A tyrosine sits on a loop just past a helix rich in phenylalanine and leucine, marking one edge of the binding site on this DUF2383 domain-containing protein from Pedobacter. Facing it is a helical minibinder of 68 residues.

Target: MKTIDDLQLENELQELYLVTKYWLSGLEFCKGELNFFRKLSSGYICNIKGKISNLQLLLQRTEMLERKIKEASLHVTAYLKFLEPIILDSTQNISILLLNKHLDLENEINILFEDFQYVKQEIFGAQDPLILTKAH

Starting binder: SLEIWERIEEEILRRAVEAGISEEEARYGWRFMKSLFVNNGVPPEEVEELAEEMLRKLVEVYREERAQ

In silico complex, binder last:
Amino acid sequence: MKTIDDLQLENELQELYLVTKYWLSGLEFCKGELNFFRKLSSGYICNIKGKISNLQLLLQRTEMLERKIKEASLHVTAYLKFLEPIILDSTQNISILLLNKHLDLENEINILFEDFQYVKQEIFGAQDPLILTKAH
Amino acid sequence: SLEIWERIEEEILRRAVEAGISEEEARYGWRFMKSLFVNNGVPPEEVEELAEEMLRKLVEVYREERAQ
């Protein structure tokens, strides 16, 4: 029979796993959105007659962020592969190495999610609600 | 002008839906493309000249995502 301490450790390990799965899901969403933005903007911008330097810089930022999201997905996936055997061997304590890897990922992920929100706000946040409505 | 934006929107959304894109997805894609131009001061007359290519891109992207 498992002890109370064993059950608490299992819950802590499961929490790390679930948070990590949540990160991966969020990164996939961001990746899909940025890929959608990049593809929708490709090709026709060069036909715009006016000055478009701010637009080109914004689109370059979305491409760079997309690459960073892709790299972060690899880091999260590697962490999951590192974590999964530890969960299956339910007798293990959470090591400082495991927690430090988790904290490093948390920082990386928070920065990328924040950057994603800033990019979306720059794209959509200056829109006039009348321009967005179906009635116009 | 506002009338030009409404004409472009109506045409793009109608044709996107006819091509099998959900109305919700078509509106999101149009909102993205329009926002890029409005925020950078591109007039709707110039955007109207690009409308056919914009529609083709929207349909292309949707079909690629659906195939996966």

Every structure and every change in binding here comes from computer prediction, with nothing measured at the bench. Each candidate makes replacements in the template, the best binder so far.

At the start, the binder's second helix lays Y28, F32, L36 and F37 across the site. Its third helix runs past target F36, K39, L40 and that loop tyrosine, Y44.

## Candidate 1

Q: If M33->F and V61->I were adopted, would they be worth keeping?

A: No, predicted binding declines sharply. In the second helix, F33 trades methionine's contact with target Y44 for target L40 and I45. In the third, I61 keeps valine's partners. The binder shifts, and its F37 also leaves target Y44. Added bulk may displace it, though neither replacement is tested alone.

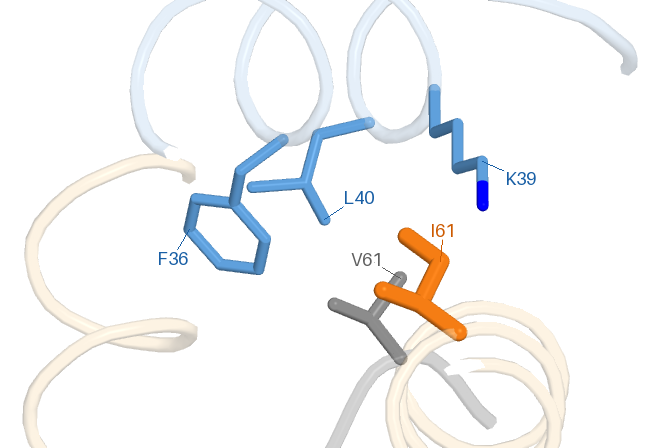
V61->I beside target F36, K39 and L40, with the old side chain gray, the new one orange and target residues blue. Each close-up shows one of several predicted models, with close polar atoms joined by dashes; some don't hold up in repeat predictions, and the text doesn't count them.

## Candidate 2

Q: True or false: V42->I with E49->D changes binding very little.

A: True, as modelled. In the binder's loop, I42 still touches target I48 and adds target K51. The shorter D49, in the third helix, loses the salt bridge to target K49, which suggests that this charge pair is dispensable. The template stays.

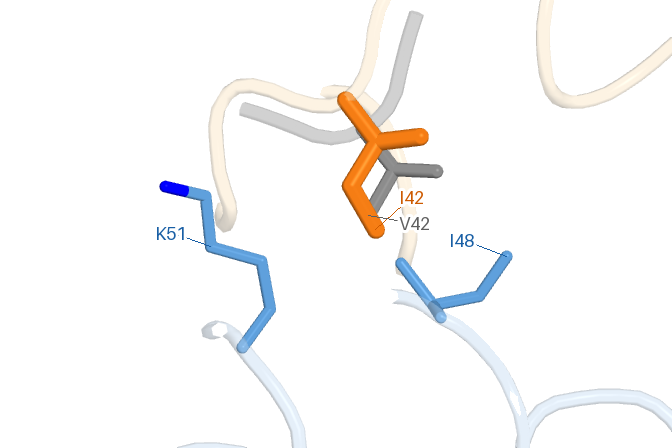
V42->I with target I48 and K51.

## Candidate 3

Q: Do G29->A and E46->H leave the binder better or worse at holding the target?

A: Much worse, by prediction. Binder G29, in the second helix, only grazes target F36 and L40. E46, in the third, lies against target I48 and hydrogen-bonds to the backbone of target K49. The candidate has no reliable placement, so its contacts cannot explain the drop.

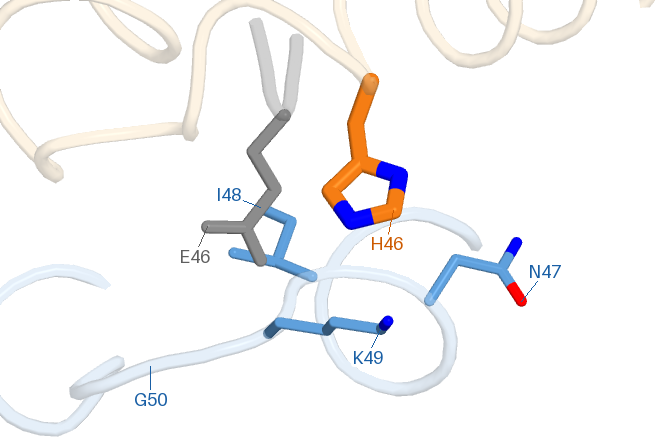
E46->H near target N47, I48, K49 and G50.

## Candidate 4

Q: Would N39->V and K57->L be worth adopting?

A: No, expected binding falls steeply. In the template, N39 hydrogen-bonds to the backbone of target I123, while K57 bonds to target S42 and rests on target Y44. Valine and leucine side chains cannot make such bonds, a plausible cause, although the new arrangement is too uncertain to read.

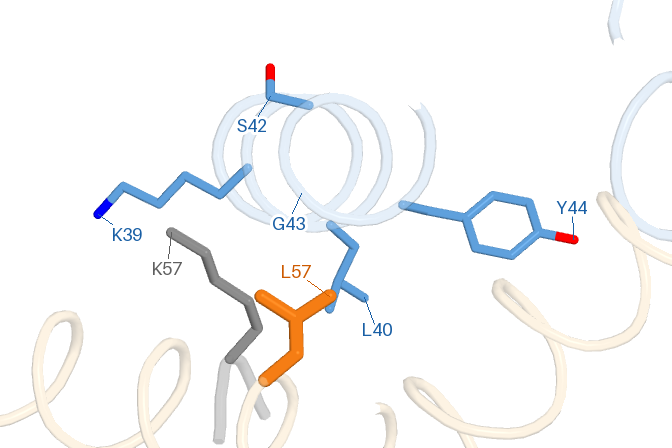
K57->L near target K39, L40, S42, G43 and Y44.

## Candidate 5

Q: True or false: R27->E with G29->A makes little difference.

A: False; computed binding deteriorates badly. Binder R27 only brushes target K134, and E27 finds no lasting partner. A29 presses on target F36, while binder E46 loses target I48 and K49. Both candidates carrying A29 fare poorly, hinting that even a methyl group crowds this spot.

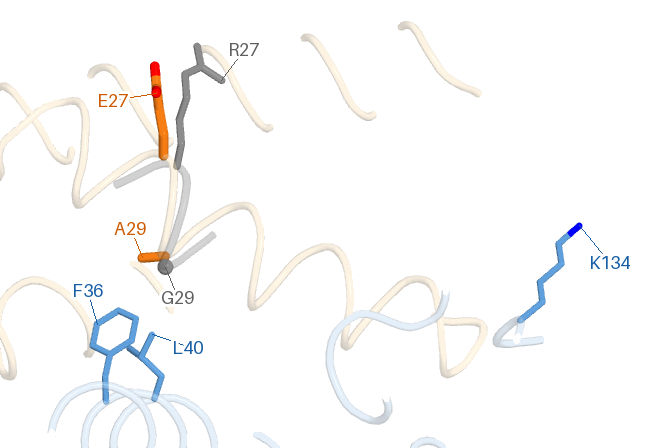
G29->A and R27->E with target F36, L40 and K134.

## Candidate 6

Q: Is binding better or worse with V61->N and E65->A?

A: Far worse in the prediction, with no dependable binding position. Binder V61 nestles among target F36, K39 and L40, whereas E65, a turn later, hardly reaches F36. Putting a polar amide into that greasy patch is the likelier cost, but the pair is not separated.

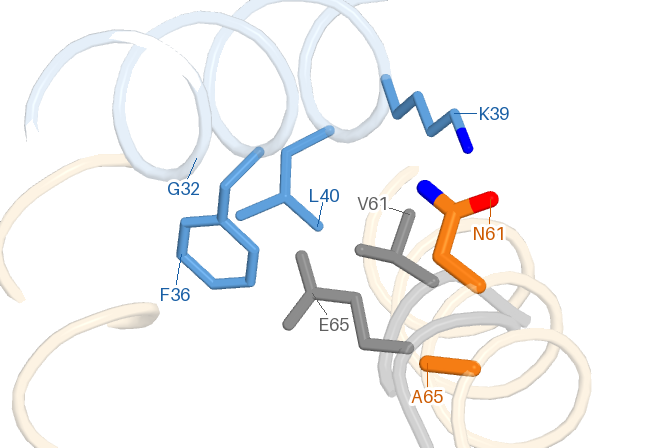
V61->N and E65->A overlaid on the template's pose, near target G32, F36, K39 and L40.

## Candidate 7

Q: If R31->A and E65->R were adopted, would they earn their place?

A: Yes, predicted binding improves. A31 gives up most of arginine's contact with target F124, while R65 now lies on target F36. Arginine's long side chain can cover an aromatic ring, which may help, although the credit belongs to the pair. Both enter the template.

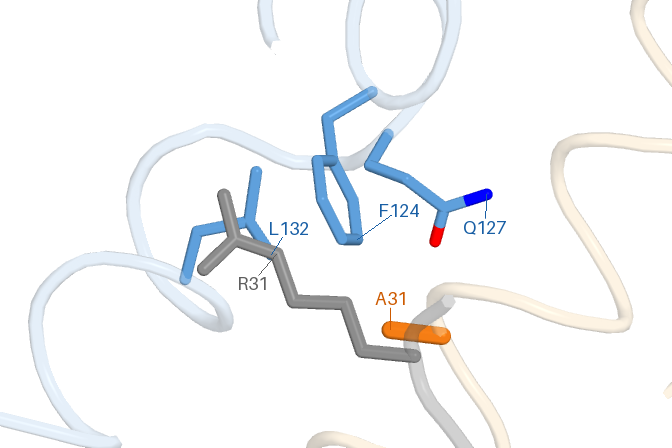
R31->A with target F124, Q127 and L132.

## Candidate 8

Q: True or false: S35->L leaves binding nearly unchanged.

A: False; modelled binding drops heavily. In this template's second helix, S35 hydrogen-bonds to target Q127 and the backbone of target I123. Leucine touches target F124 but makes neither bond, and binder Y28 loses its own contact with F124. A small polar side chain appears to fit better.

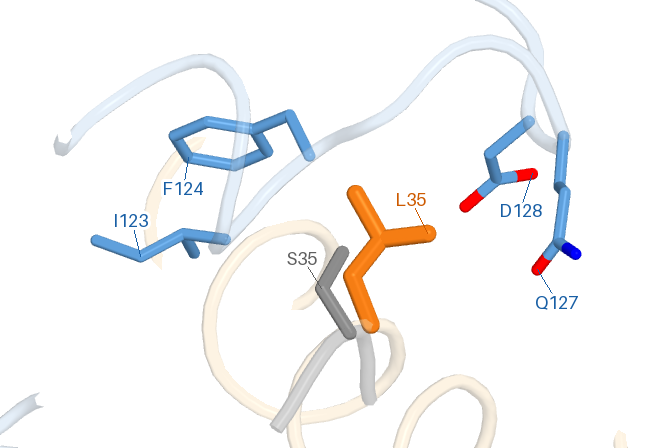
S35->L with target I123, F124, Q127 and D128.

## Candidate 9

Q: With L58->V, does the binder engage the target better or worse than the template does?

A: Considerably worse, as computed. Both side chains reach target L40 from the third helix, so the local contact does not explain it. Farther off, binder N40 loses target L55 and binder E46 loses target I48. Perhaps the smaller valine supports the binder's helices less well.

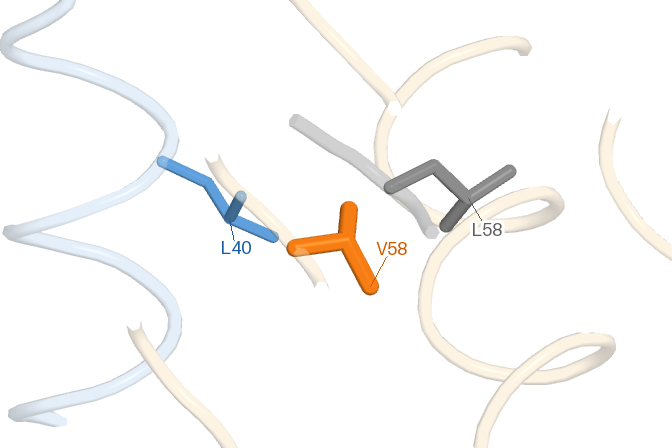
L58->V beside target L40.

## Candidate 10

Q: Would V42->M be worth keeping?

A: No, expected binding declines. This loop residue leaves target I48 for target K51, and binder N40 parts from target L55. Isoleucine here retained I48 and was tolerated, so a compact, branched side chain may suit the spot better than flexible methionine.

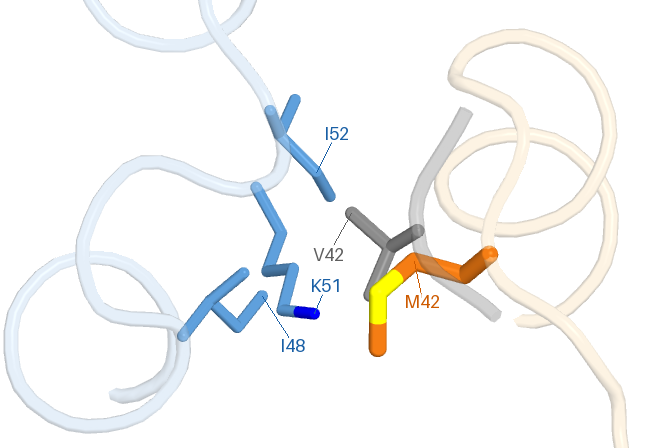
V42->M with target I48, K51 and I52.

## Candidate 11

Q: True or false: K34->M has little effect on binding.

A: False; predicted binding deteriorates greatly. Binder K34, in the second helix, only skims target Q127, and methionine has no stable target partner. The contacts do not account for so large a loss.

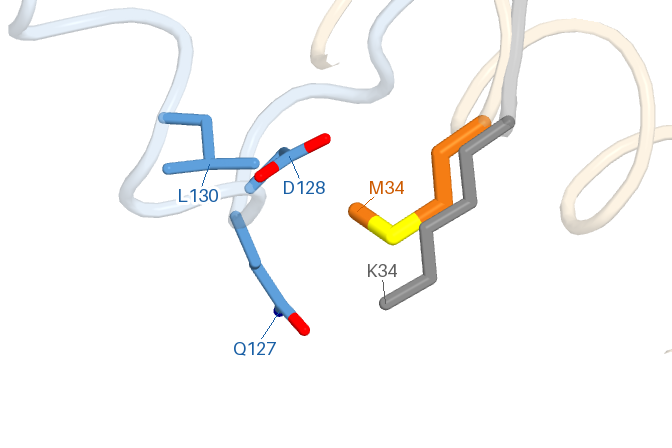
K34->M near target Q127, D128 and L130.

## Candidate 12

Q: Do G29->W and L58->F leave the binder better or worse off?

A: Much worse in predicted binding, and no trustworthy pose emerges. The template's G29 and L58 both lie near target L40, so two large rings may overfill that space. This fits the earlier results with A29, although position 29 is never changed alone.

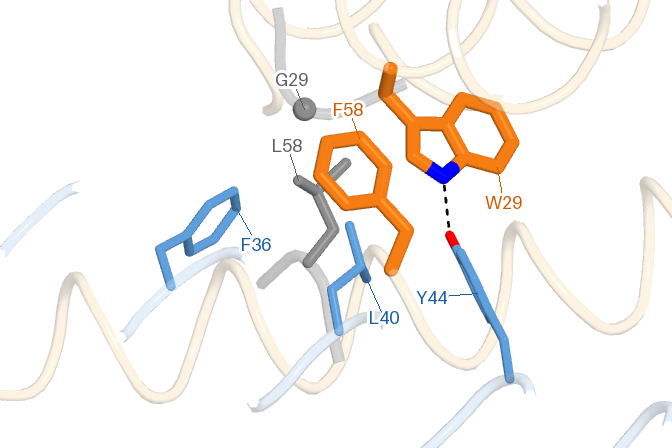
L58->F and G29->W near target F36, L40 and Y44.

## Candidate 13

Q: If A31->K were adopted, would it be worth keeping?

A: Not especially; modelled binding barely changes. Alanine scarcely meets the target, whereas lysine rests on target F124 and forms a salt bridge with target D128. An exposed charge pair competes with water and may gain little. The template keeps A31.

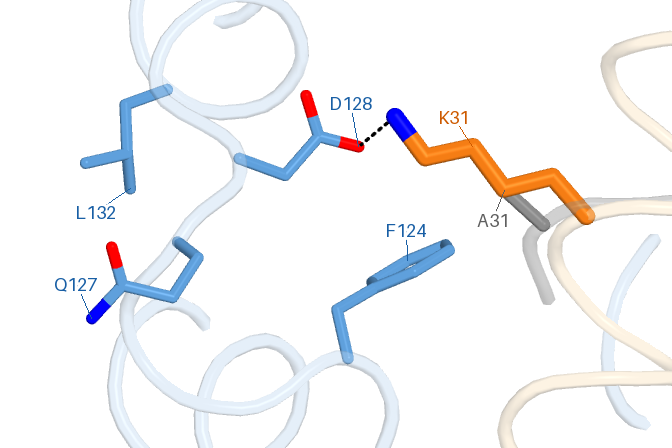
A31->K with target F124, Q127, D128 and L132.

## Candidate 14

Q: True or false: E53->R with E64->D hardly alters binding.

A: False; computed binding weakens. In the third helix, R53 keeps glutamate's hydrogen bond to target N47 but leaves target Y44, as does binder F37. D64, one carbon shorter than glutamate, loses the salt bridge to target K39. Either loss could matter.

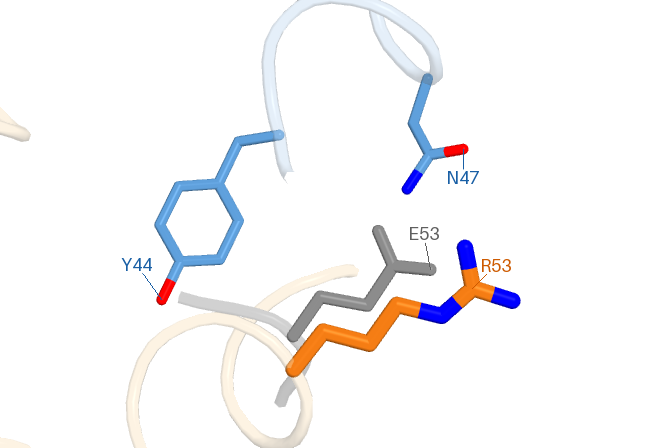
E53->R with target Y44 and N47.

## Candidate 15

Q: Is binding better or worse with E24->M and E46->W?

A: Far worse, by prediction. Binder position 24 has almost no target contact either way. W46 still touches target I48 but loses target K49, including the backbone hydrogen bond. Histidine here also accompanied a large drop, so rings may fit poorly, though neither is tested alone.

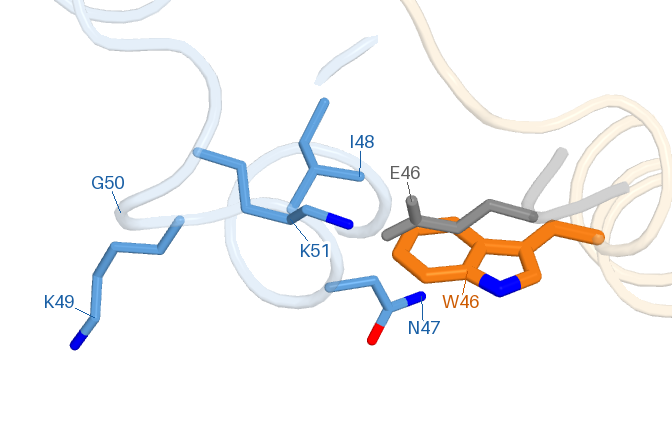
E46->W with target N47, I48, K49, G50 and K51.

## Candidate 16

Q: Would Y62->V be worth adopting?

A: Yes, expected binding improves. Valine keeps tyrosine's contact with target F36 using much less bulk. Binder E64 now also lies against target K39, while binder L58 eases off target L40. The smaller side chain may let the third helix settle more comfortably. V62 joins the template.

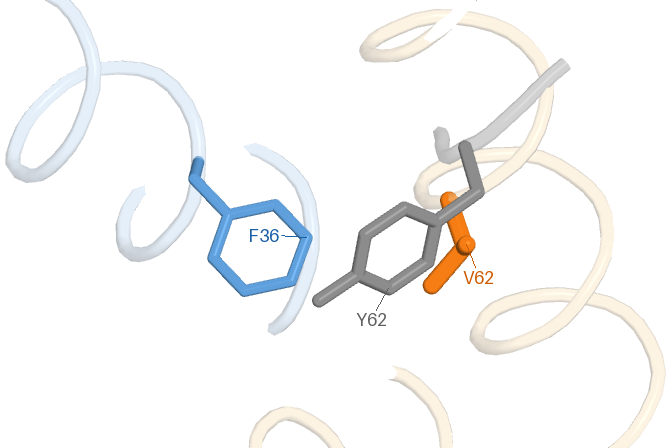
Y62->V beside target F36.

## Candidate 17

Q: True or false: Y28->I with M33->W changes binding very little.

A: False; predicted binding deteriorates. I28 keeps target F36 and F37 but loses tyrosine's hydrogen bond to target E33. W33 bonds to the backbone of target L40 but abandons target Y44, and binder F37 leaves Y44 too. Phenylalanine at 33 showed the same retreat, suggesting that rings there disturb the packing around this tyrosine.

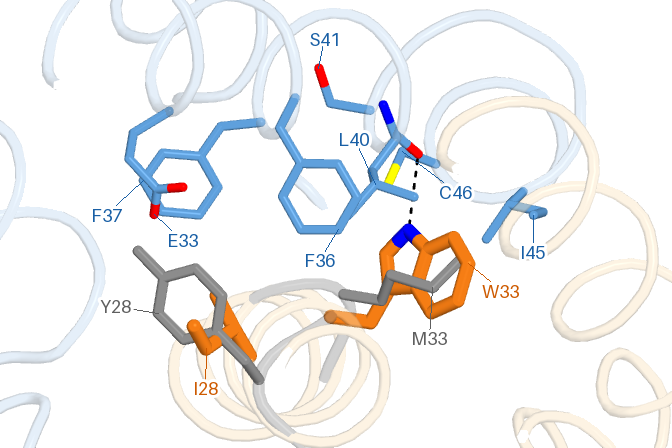
Y28->I and M33->W with target E33, F36, F37, L40, S41, I45 and C46.

## Candidate 18

Q: Compared with the template, does a binder carrying A31->Y and L58->I hold the target more tightly or less?

A: Neither; modelled binding looks about equal, and the template stays. Y31 leans on target I131, which alanine only grazes. I58, like leucine in this template, scarcely touches target L40. Isoleucine matches leucine's size, which may be why it is tolerated where valine is not.

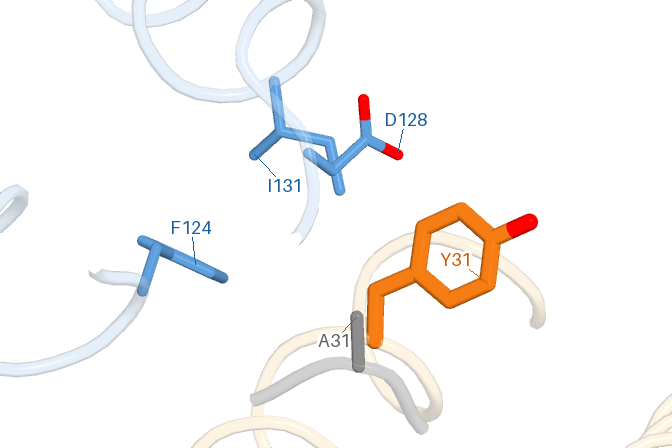
A31->Y with target F124, D128 and I131.

## Candidate 19

Q: If E24->V and N40->R were adopted, would they be worth keeping?

A: Yes, predicted binding improves. V24 makes no lasting target contact. At the end of the second helix, R40 gives up asparagine's hydrogen bond to the backbone of target L55, but lies along target I52 and L55 and bonds to the backbone of target E122. That longer reach plausibly helps, though the two replacements come together. Both enter the template.

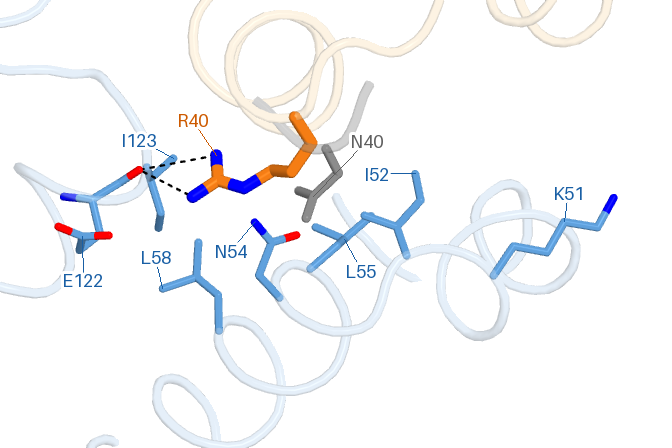
N40->R with target K51, I52, N54, L55, L58, E122 and I123.

## What this target wants

The best design carries E24->V, R31->A, N40->R, Y62->V and E65->R. It is predicted to bind far better than the starting binder, with a confidently modelled interface.

Final binder: SLEIWERIEEEILRRAVEAGISEVEARYGWAFMKSLFVNRGVPPEEVEELAEEMLRKLVEVVRERRAQ

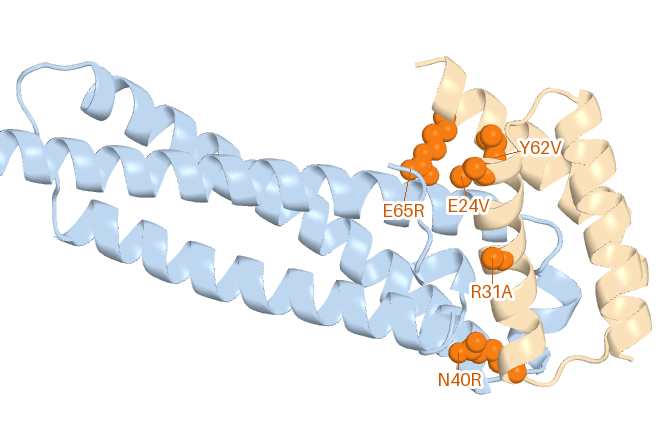
The final complex, with the target pale blue, the binder pale orange and the side chains that differ from the start as orange spheres.

The predictions favor a closely fitted hydrophobic center. Binder Y28 and F32 cover target F37 and F124, and binder L36 meets target L55 and I123. Binder M33, F37 and M54 gather around target Y44, while the compact binder valines at 61 and 62 sit on target F36.

Around this center, they favor polar side chains of the right length. Binder Y28 and R65 pair with target E33, K57 with target S42, and E64 with target K39. Binder N39 and R40 reach the backbone of target I123 and E122. Position 35 prefers serine to leucine, position 42 accepts valine or isoleucine, and position 31 is permissive.

On their own, leucine at binder position 35, valine at 58 and methionine at 34 or 42 all lower predicted binding. Paired replacements also caution, less firmly, against any side chain at 29, rings at 33 or 46, and a polar residue at 61.